User: The target is a bacterial GIY-YIG domain-containing protein.

Target sequence: MTDRWYLYLVRTASGNLYTGITTDVERRFAEHQAGAPKGARSLRGKGPLTLVFQTTAGDRSRALKLEWQLKRWPKARKEALINGEFSLPDGA

Starting minibinder: YEEMDEDQLEDMADSAERFLREMRRRARYARRARGGAGGLSREERETDEELAREYREFYDFLRRRRAQ

Structure prediction before any mutation:
Amino acid sequence: MTDRWYLYLVRTASGNLYTGITTDVERRFAEHQAGAPKGARSLRGKGPLTLVFQTTAGDRSRALKLEWQLKRWPKARKEALINGEFSLPDGA
Amino acid sequence: YEEMDEDQLEDMADSAERFLREMRRRARYARRARGGAGGLSREERETDEELAREYREFYDFLRRRRAQ
């Protein structure tokens, strides 16, 4: 049985955005808030952190692909996604 | 890539490496499996190949930056 993956965006105190994937958004976000050793290095010391977006991403392969794609997006495009100006393709 | 700090670049490199490994696993599995639910569609394969090329370009960028 394939685990279900989610893609999410976290906003730092400075307003920057972090893209990640996980099978459990609540747990992973809590790890980021706690910092070392499990929280992402790029987010350490950047709190307070805010979870600003999450969506289903499908299986692991699709989630990894989405993560790579979104990490390459300019910030403004991620902001438009958060604001609901467009939707990600379903995990086809 | 030029606008990212070193922490963002490391996160990106980790993401690229995980995706590349997963693509390799999917390609091997698809060859052995039935062409059914576990396989990739033609569109998915073509998109993954394009992204793999972009990964190589990204790694080349990182190599140049770290050499400075």
């Amino acid at each position: 049985m394939t685990d279900r993956w989610y893609l999410y965006l976290v906003r730092t105190a400075s307003g920057n955005l972090y893209t990640g994937i996980t099978t459990d958004v609540e747990r992973r976000f809590a790890e980021h808030q706690a910092g070392a050793p499990k929280g992402a290095r790029s987010l350490r010391g950047k709190g307070p952190l805010t979870l600003v977006f999450q969506t289903t991403a499908g299986d692991r392969s699709r989630a990894l692909k989405l993560e790579w794609q979104l990490k390459r997006w300019p910030k403004a495009r991620k902001e438009a996604l958060i604001n609901g100006e467009f939707s990600l393709p379903d995990g086809a | 890539y030029e606008e990212m700090d070193e922490d963002q670049l490391e996160d990106m490199a980790d993401s690229a490496e995980r995706f590349l490994r997963e693509m390799r696993r999917r390609a091997r599995y698809a060859r052995r499996a039935r062409g059914g639910a576990g396989g990739l569609s033609r569109e998915e394969r073509e998109t993954d190949e394009e992204l793999a090329r972009e990964y190589r370009e990204f790694y080349d960028f990182l190599r140049r930056r770290r050499a400075q």

None of these binders has been made or tested, so all structures and binding effects are predictions.

Binder E54, in helix 2, only grazes target W68. What does E54→L do?

Reply: It gives a predicted gain and becomes the incumbent. Leucine rests against W68, and its nonpolar side chain probably suits the indole ring better than a carboxylate does.

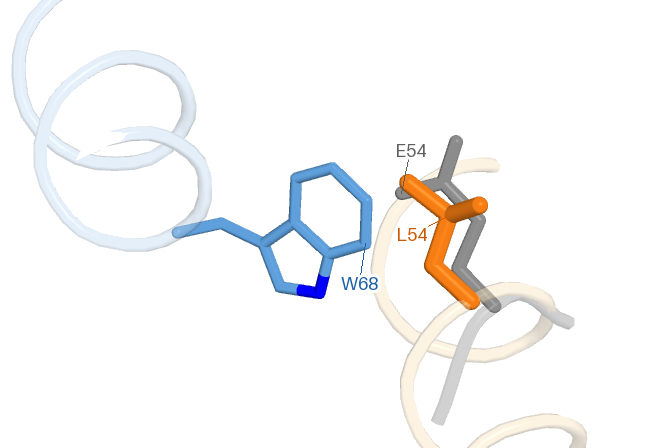
E54→L beside target W68, with the old binder overlaid on the new pose, the old side chain gray, the new one orange and target residues blue. Each close-up shows one of several predicted models, with close polar atoms joined by dashes; the text follows the consensus of the predictions, so the two can differ.

User: Binder Y1 lies against target W68, and E43 brushes target S61. How do Y1→F and E43→R fare together?

Reply: This variant is predicted to bind better and takes over. F1 keeps the W68 contact, while R43 leans on S61 and forms a salt bridge with target D59. Reversing the charge beside that aspartate plausibly helps, though neither mutation is isolated.

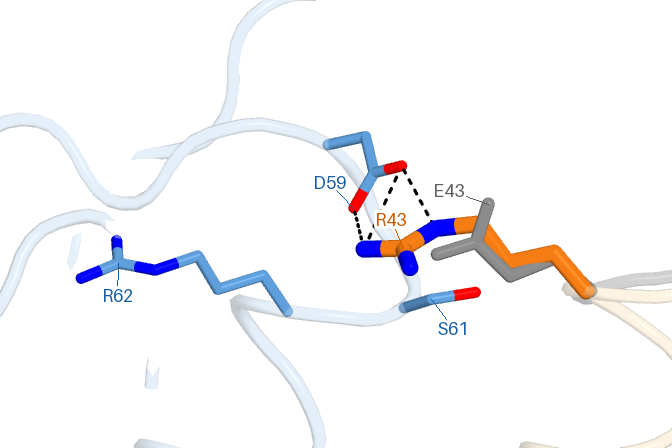
E43→R with target D59, S61 and R62.

User: Binder E50 now has a salt bridge to target K65. What about E50→Y?

Reply: Predicted binding is about the same, so the incumbent stays. Tyrosine hardly reaches K65, suggesting that the bridge is dispensable.

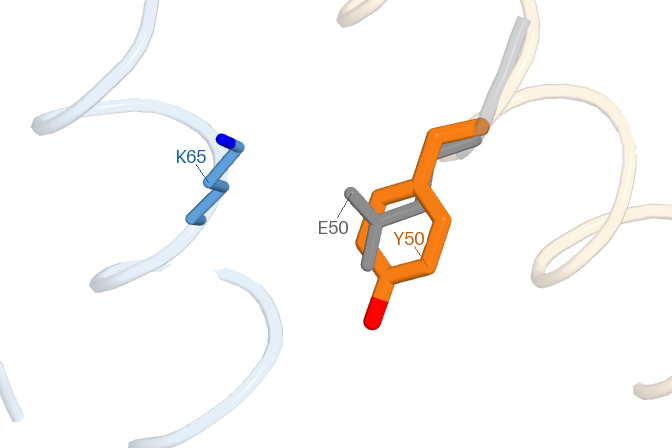
E50→Y with target K65.

User: Target R60 sits near the like-charged binder R26 and pairs with binder D48. What follows from R26→E with D48→T?

Reply: A predicted loss, and both are dropped. E26 bridges to R60, but T48 scarcely meets it, and binder E17 loses its bridge to target R41. The new pairing may not make up for those surrendered.

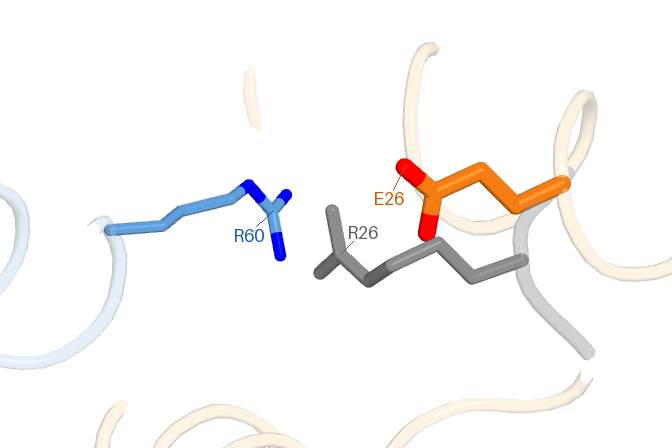
R26→E with target R60.

User: Binder E10 touches target S42 and pairs with target K46. And E10→N?

Reply: The prediction barely moves, and E10 stays. Asparagine holds no lasting contact, so these interactions seem to add little.

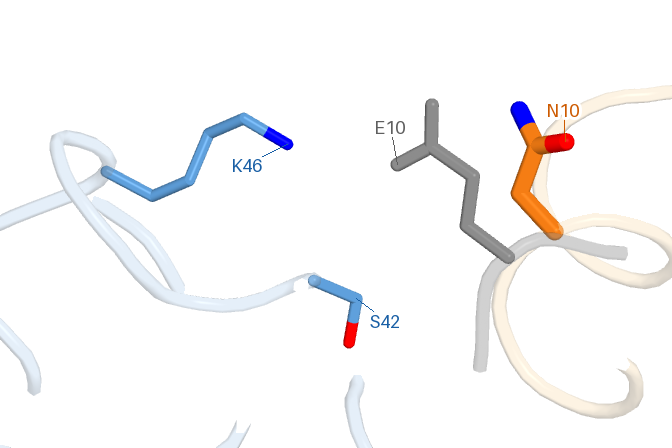
E10→N with target S42 and K46.

User: Binder A16, in helix 1, has no steady contact with the target. What does A16→G do?

Reply: It is predicted to bind better and becomes the incumbent. Glycine makes no contact either. Elsewhere, binder D14 settles against target S42, while binder S15 and R18 let go of target E67. These shifts do not clearly explain the gain.

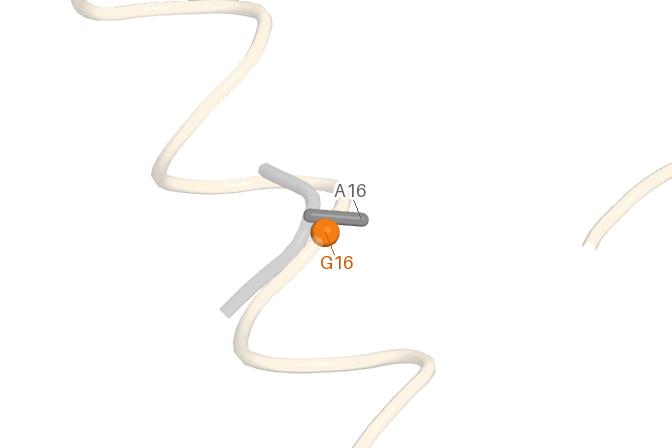
A16→G, with no target residue near enough to draw.

User: Binder R43 engages target D59 and S61, and E44 skims target R60 and S61. What about R43→G with E44→D?

Reply: The pair brings a predicted loss and is set aside. D44 hydrogen-bonds to S61, but G43 gives up the D59 bridge and most of the S61 contact. Removing arginine is a likely cause, and glycine may also loosen helix 2.

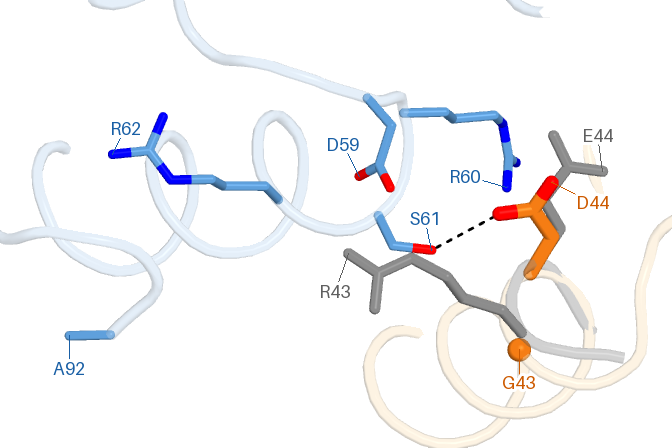
R43→G and E44→D with target D59, R60, S61 and R62.

User: Back at binder E10, which meets target S42 and K46, what does E10→D do?

Reply: Predicted binding is essentially unchanged, and the incumbent stands. The shorter acid loses K46 and only brushes S42, again suggesting that this bridge is optional.

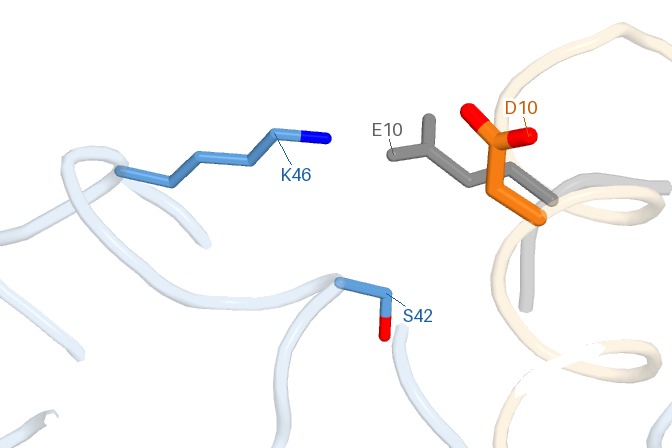
E10→D with target S42 and K46.

User: Binder M12 lies against target W68, K71 and R72, R18 is near target R28, F19 touches target L64, and D48 pairs with target R60. What happens with M12→H, R18→L, F19→M and D48→Q?

Reply: The result is a large predicted loss, and none is kept. No reliable pose emerges, so new contacts cannot be read. Disturbing nonpolar contacts and a salt bridge together could be responsible.

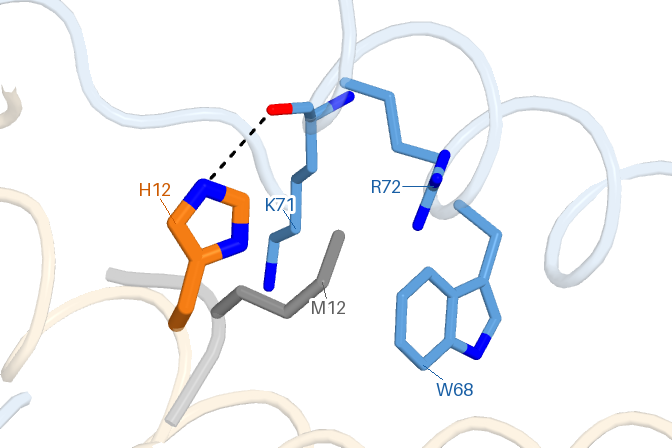
M12→H with target W68, K71 and R72.

User: What about F19→E alone, at the binder's contact with target L64?

Reply: It is predicted to bind far worse and is discarded. The binder cannot be placed with confidence. A carboxylate is probably a poor substitute for an aromatic ring against leucine.

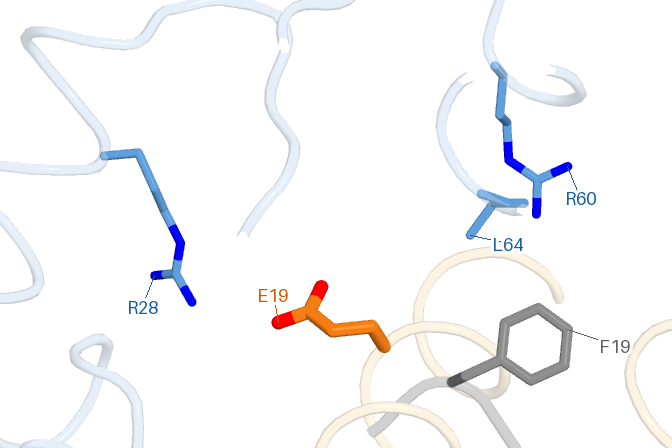
F19→E laid onto the earlier pose, with target R28, R60 and L64.

User: Along binder helix 1, D7 hydrogen-bonds to target N16, E10 meets target S42 and K46, D14 touches target R41 and S42, and E17 pairs with R41. How do D7→E, E10→D, D14→N and E17→D fare?

Reply: They give a large predicted loss with no dependable pose, so the incumbent remains. E10→D is neutral alone, which points toward the others. Neutralizing D14 and shortening E17 may weaken the hold on R41.

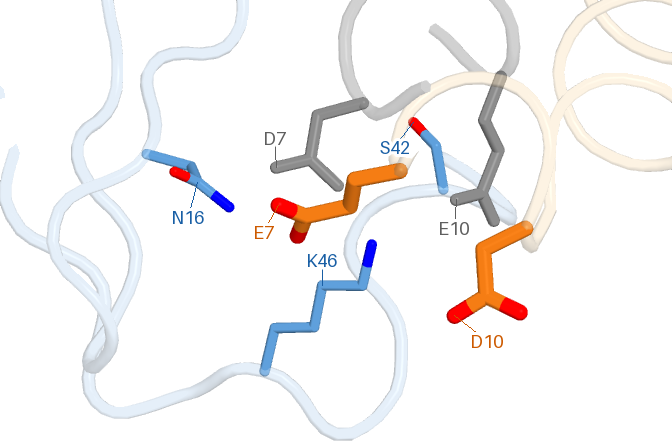
D7→E and E10→D laid onto the earlier pose, with target N16, S42 and K46.

User: Binder D14 lies against target R41 and S42, while T47 hydrogen-bonds to target S61 and touches target L64. What about D14→N with T47→S?

Reply: This variant is predicted to bind far worse, lacks a trustworthy pose and is dropped. Both variants carrying D14→N lose heavily, hinting that the charge matters, but serine also lacks threonine's methyl group, and either could contribute.

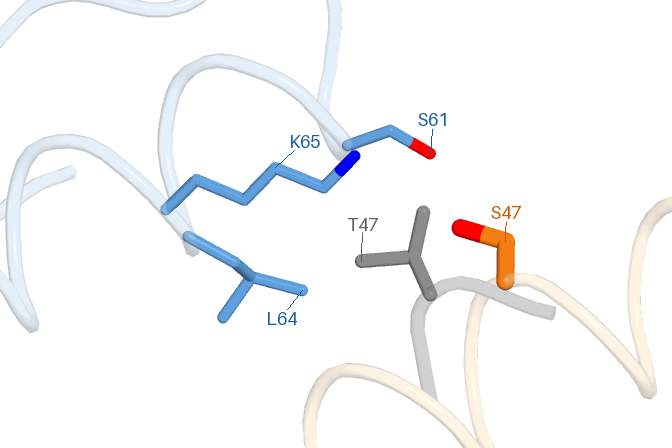
T47→S laid onto the earlier pose, with target S61, L64 and K65.

User: Binder E44 only skims target R60 and S61. What does E44→F do?

Reply: There is no clear predicted change, so it is not adopted. The ring lies against R60, apparently tolerated without adding much.

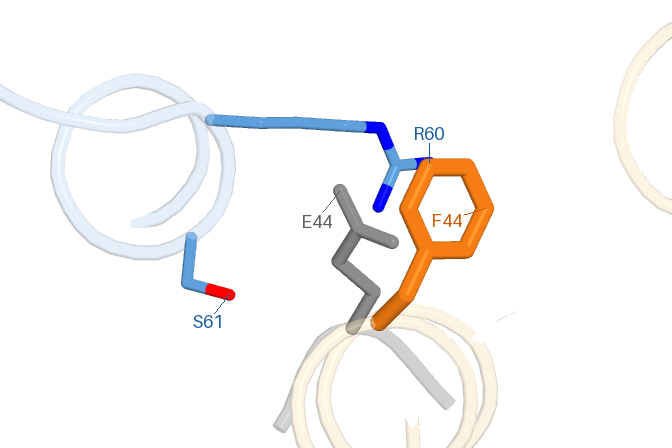
E44→F with target R60 and S61.

User: Binder Q8 hydrogen-bonds to the target backbone at K71, R72 and W73, and E44 still skims R60 and S61. What about Q8→D with E44→Q?

Reply: Predicted binding stays level, and the incumbent holds. D8 trades the backbone bonds for a salt bridge to target K78, perhaps an even exchange. Q44 remains as loosely engaged as glutamate.

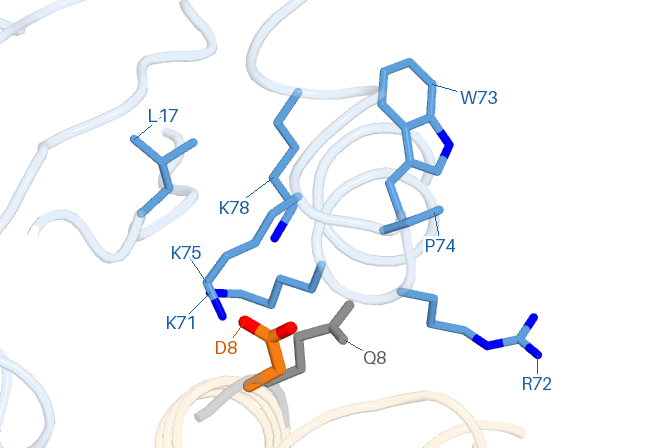
Q8→D with target K71, R72, W73 and K78.

User: Binder F1, at the N-terminus, rests on target W68. And F1→I?

Reply: The prediction is much the same, and F1 stays. Isoleucine leaves W68 and just grazes target R72, so the terminal ring seems nonessential.

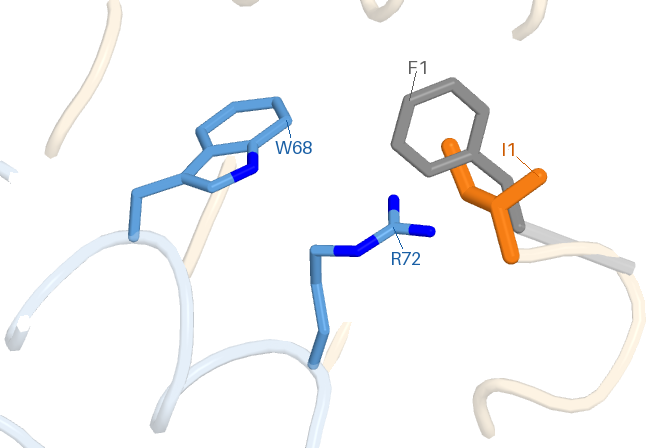
F1→I with target W68 and R72.

User: Binder M12 contacts target W68, K71 and R72, E44 skims target R60 and S61, and Y29 and Y59 have no steady target contact. What do M12→L, Y29→A, E44→D and Y59→L do?

Reply: Together they give a predicted gain and form the new incumbent. L12 keeps methionine's partners, while A29 and L59 stay clear of the target. D44 bridges to R60 and hydrogen-bonds to S61, and binder L51 gains contact with target L64. The short acid may fit well here, but it also appears in the loss with R43→G, and no single mutation can be credited.

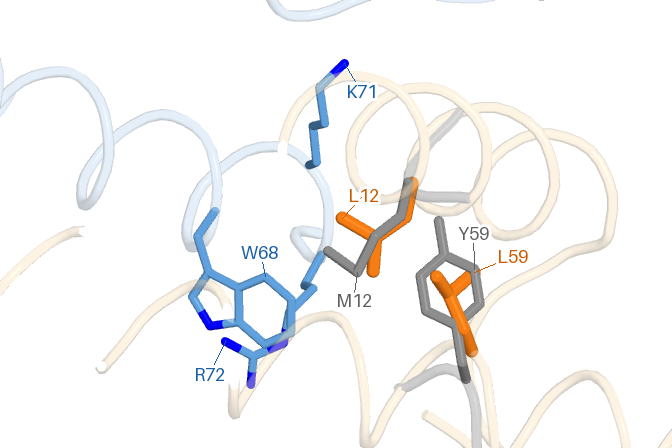
M12→L and Y59→L with target W68, K71 and R72.

User: Binder F19 still lies against target L64. What about F19→V?

Reply: A large predicted loss rules it out. Valine hardly reaches L64, and binder D14 loses its bridge to target R41. With the glutamate result, this suggests that position 19 needs bulk as well as nonpolar character.

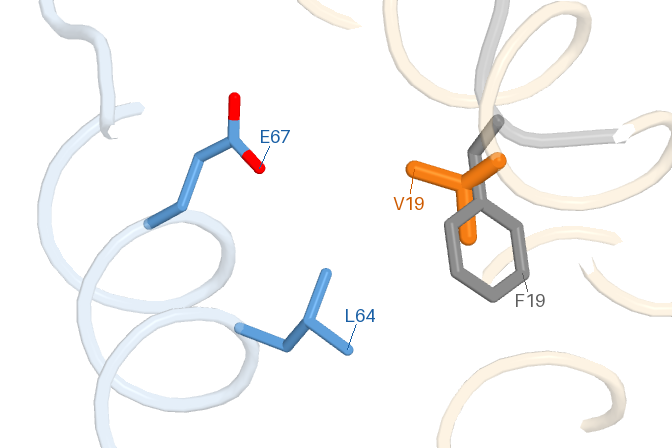
F19→V with target L64 and E67.

User: Binder M4 touches target R72, R43 pairs with target D59, D44 pairs with target R60, and L54 rests on target W68. What follows from M4→F, R43→E, D44→E and L54→E?

Reply: The variant is predicted to bind far worse and is not kept. F4, E43 and E44 make no lasting contacts, and E54 merely grazes W68. Reverting mutations from earlier gains probably costs both charge pairing and nonpolar cover.

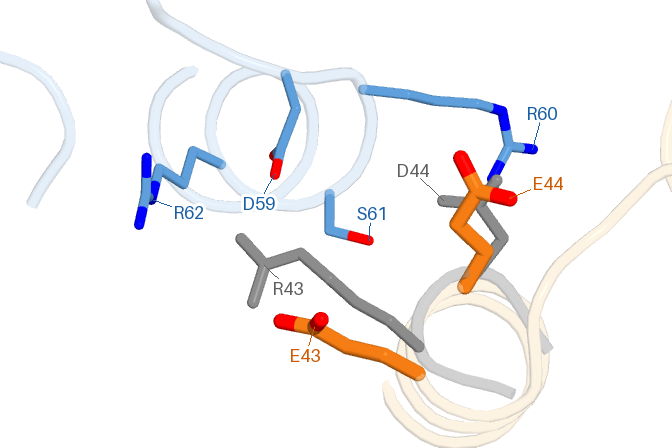
D44→E and R43→E with target D59, R60, S61 and R62.

User: Binder L51 sits against target L64 and W68. What does L51→D do?

Reply: It causes a large predicted loss, leaving the incumbent in place. The binder adopts a different pose, with D51 paired to target K65. That bridge apparently cannot replace leucine's fit against the nonpolar patch.

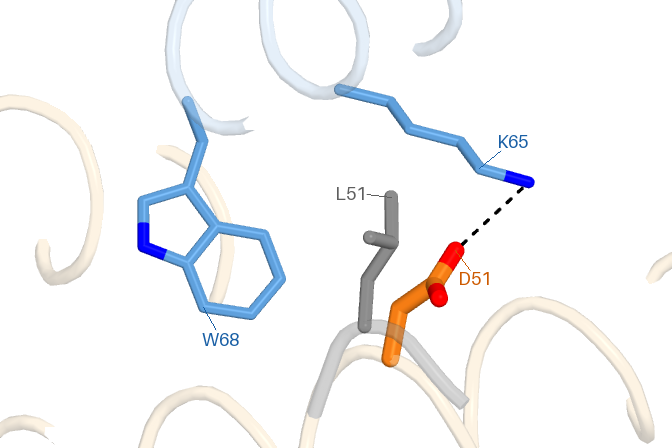
L51→D with target K65 and W68, the old binder overlaid on the new pose.

User: Which design is best overall, and what does this target want?

Reply: The best carries Y1→F, M12→L, A16→G, Y29→A, E43→R, E44→D, E54→L and Y59→L. It has a confidently modelled interface and is predicted to bind far better than the start.

Final sequence: FEEMDEDQLEDLADSGERFLREMRRRARAARRARGGAGGLSRRDRETDEELARLYREFLDFLRRRRAQ

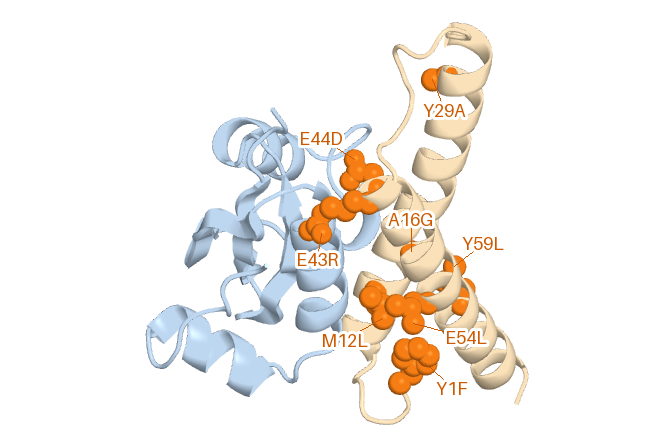
The whole final complex, with the target pale blue, the binder pale orange and side chains that differ from the start as orange spheres.

The predictions favor nonpolar cover over target L64 and W68. The clearest evidence is for a bulky ring at binder position 19 and leucines at 51 and 54, with L12 and Y55 also touching W68.

Around that patch, they favor complementary polar groups, though the evidence comes from combined mutations: binder R43 for target D59, D44 and D48 for target R60, T47 for target S61, and D14 and E17 for target R41. Binder positions 1, 8, 10, 44 and 50 tolerate the alternatives tried.

The predictions argue against acids at binder positions 19, 51 and 54, shrinking F19, and giving up nonpolar contact for a salt bridge.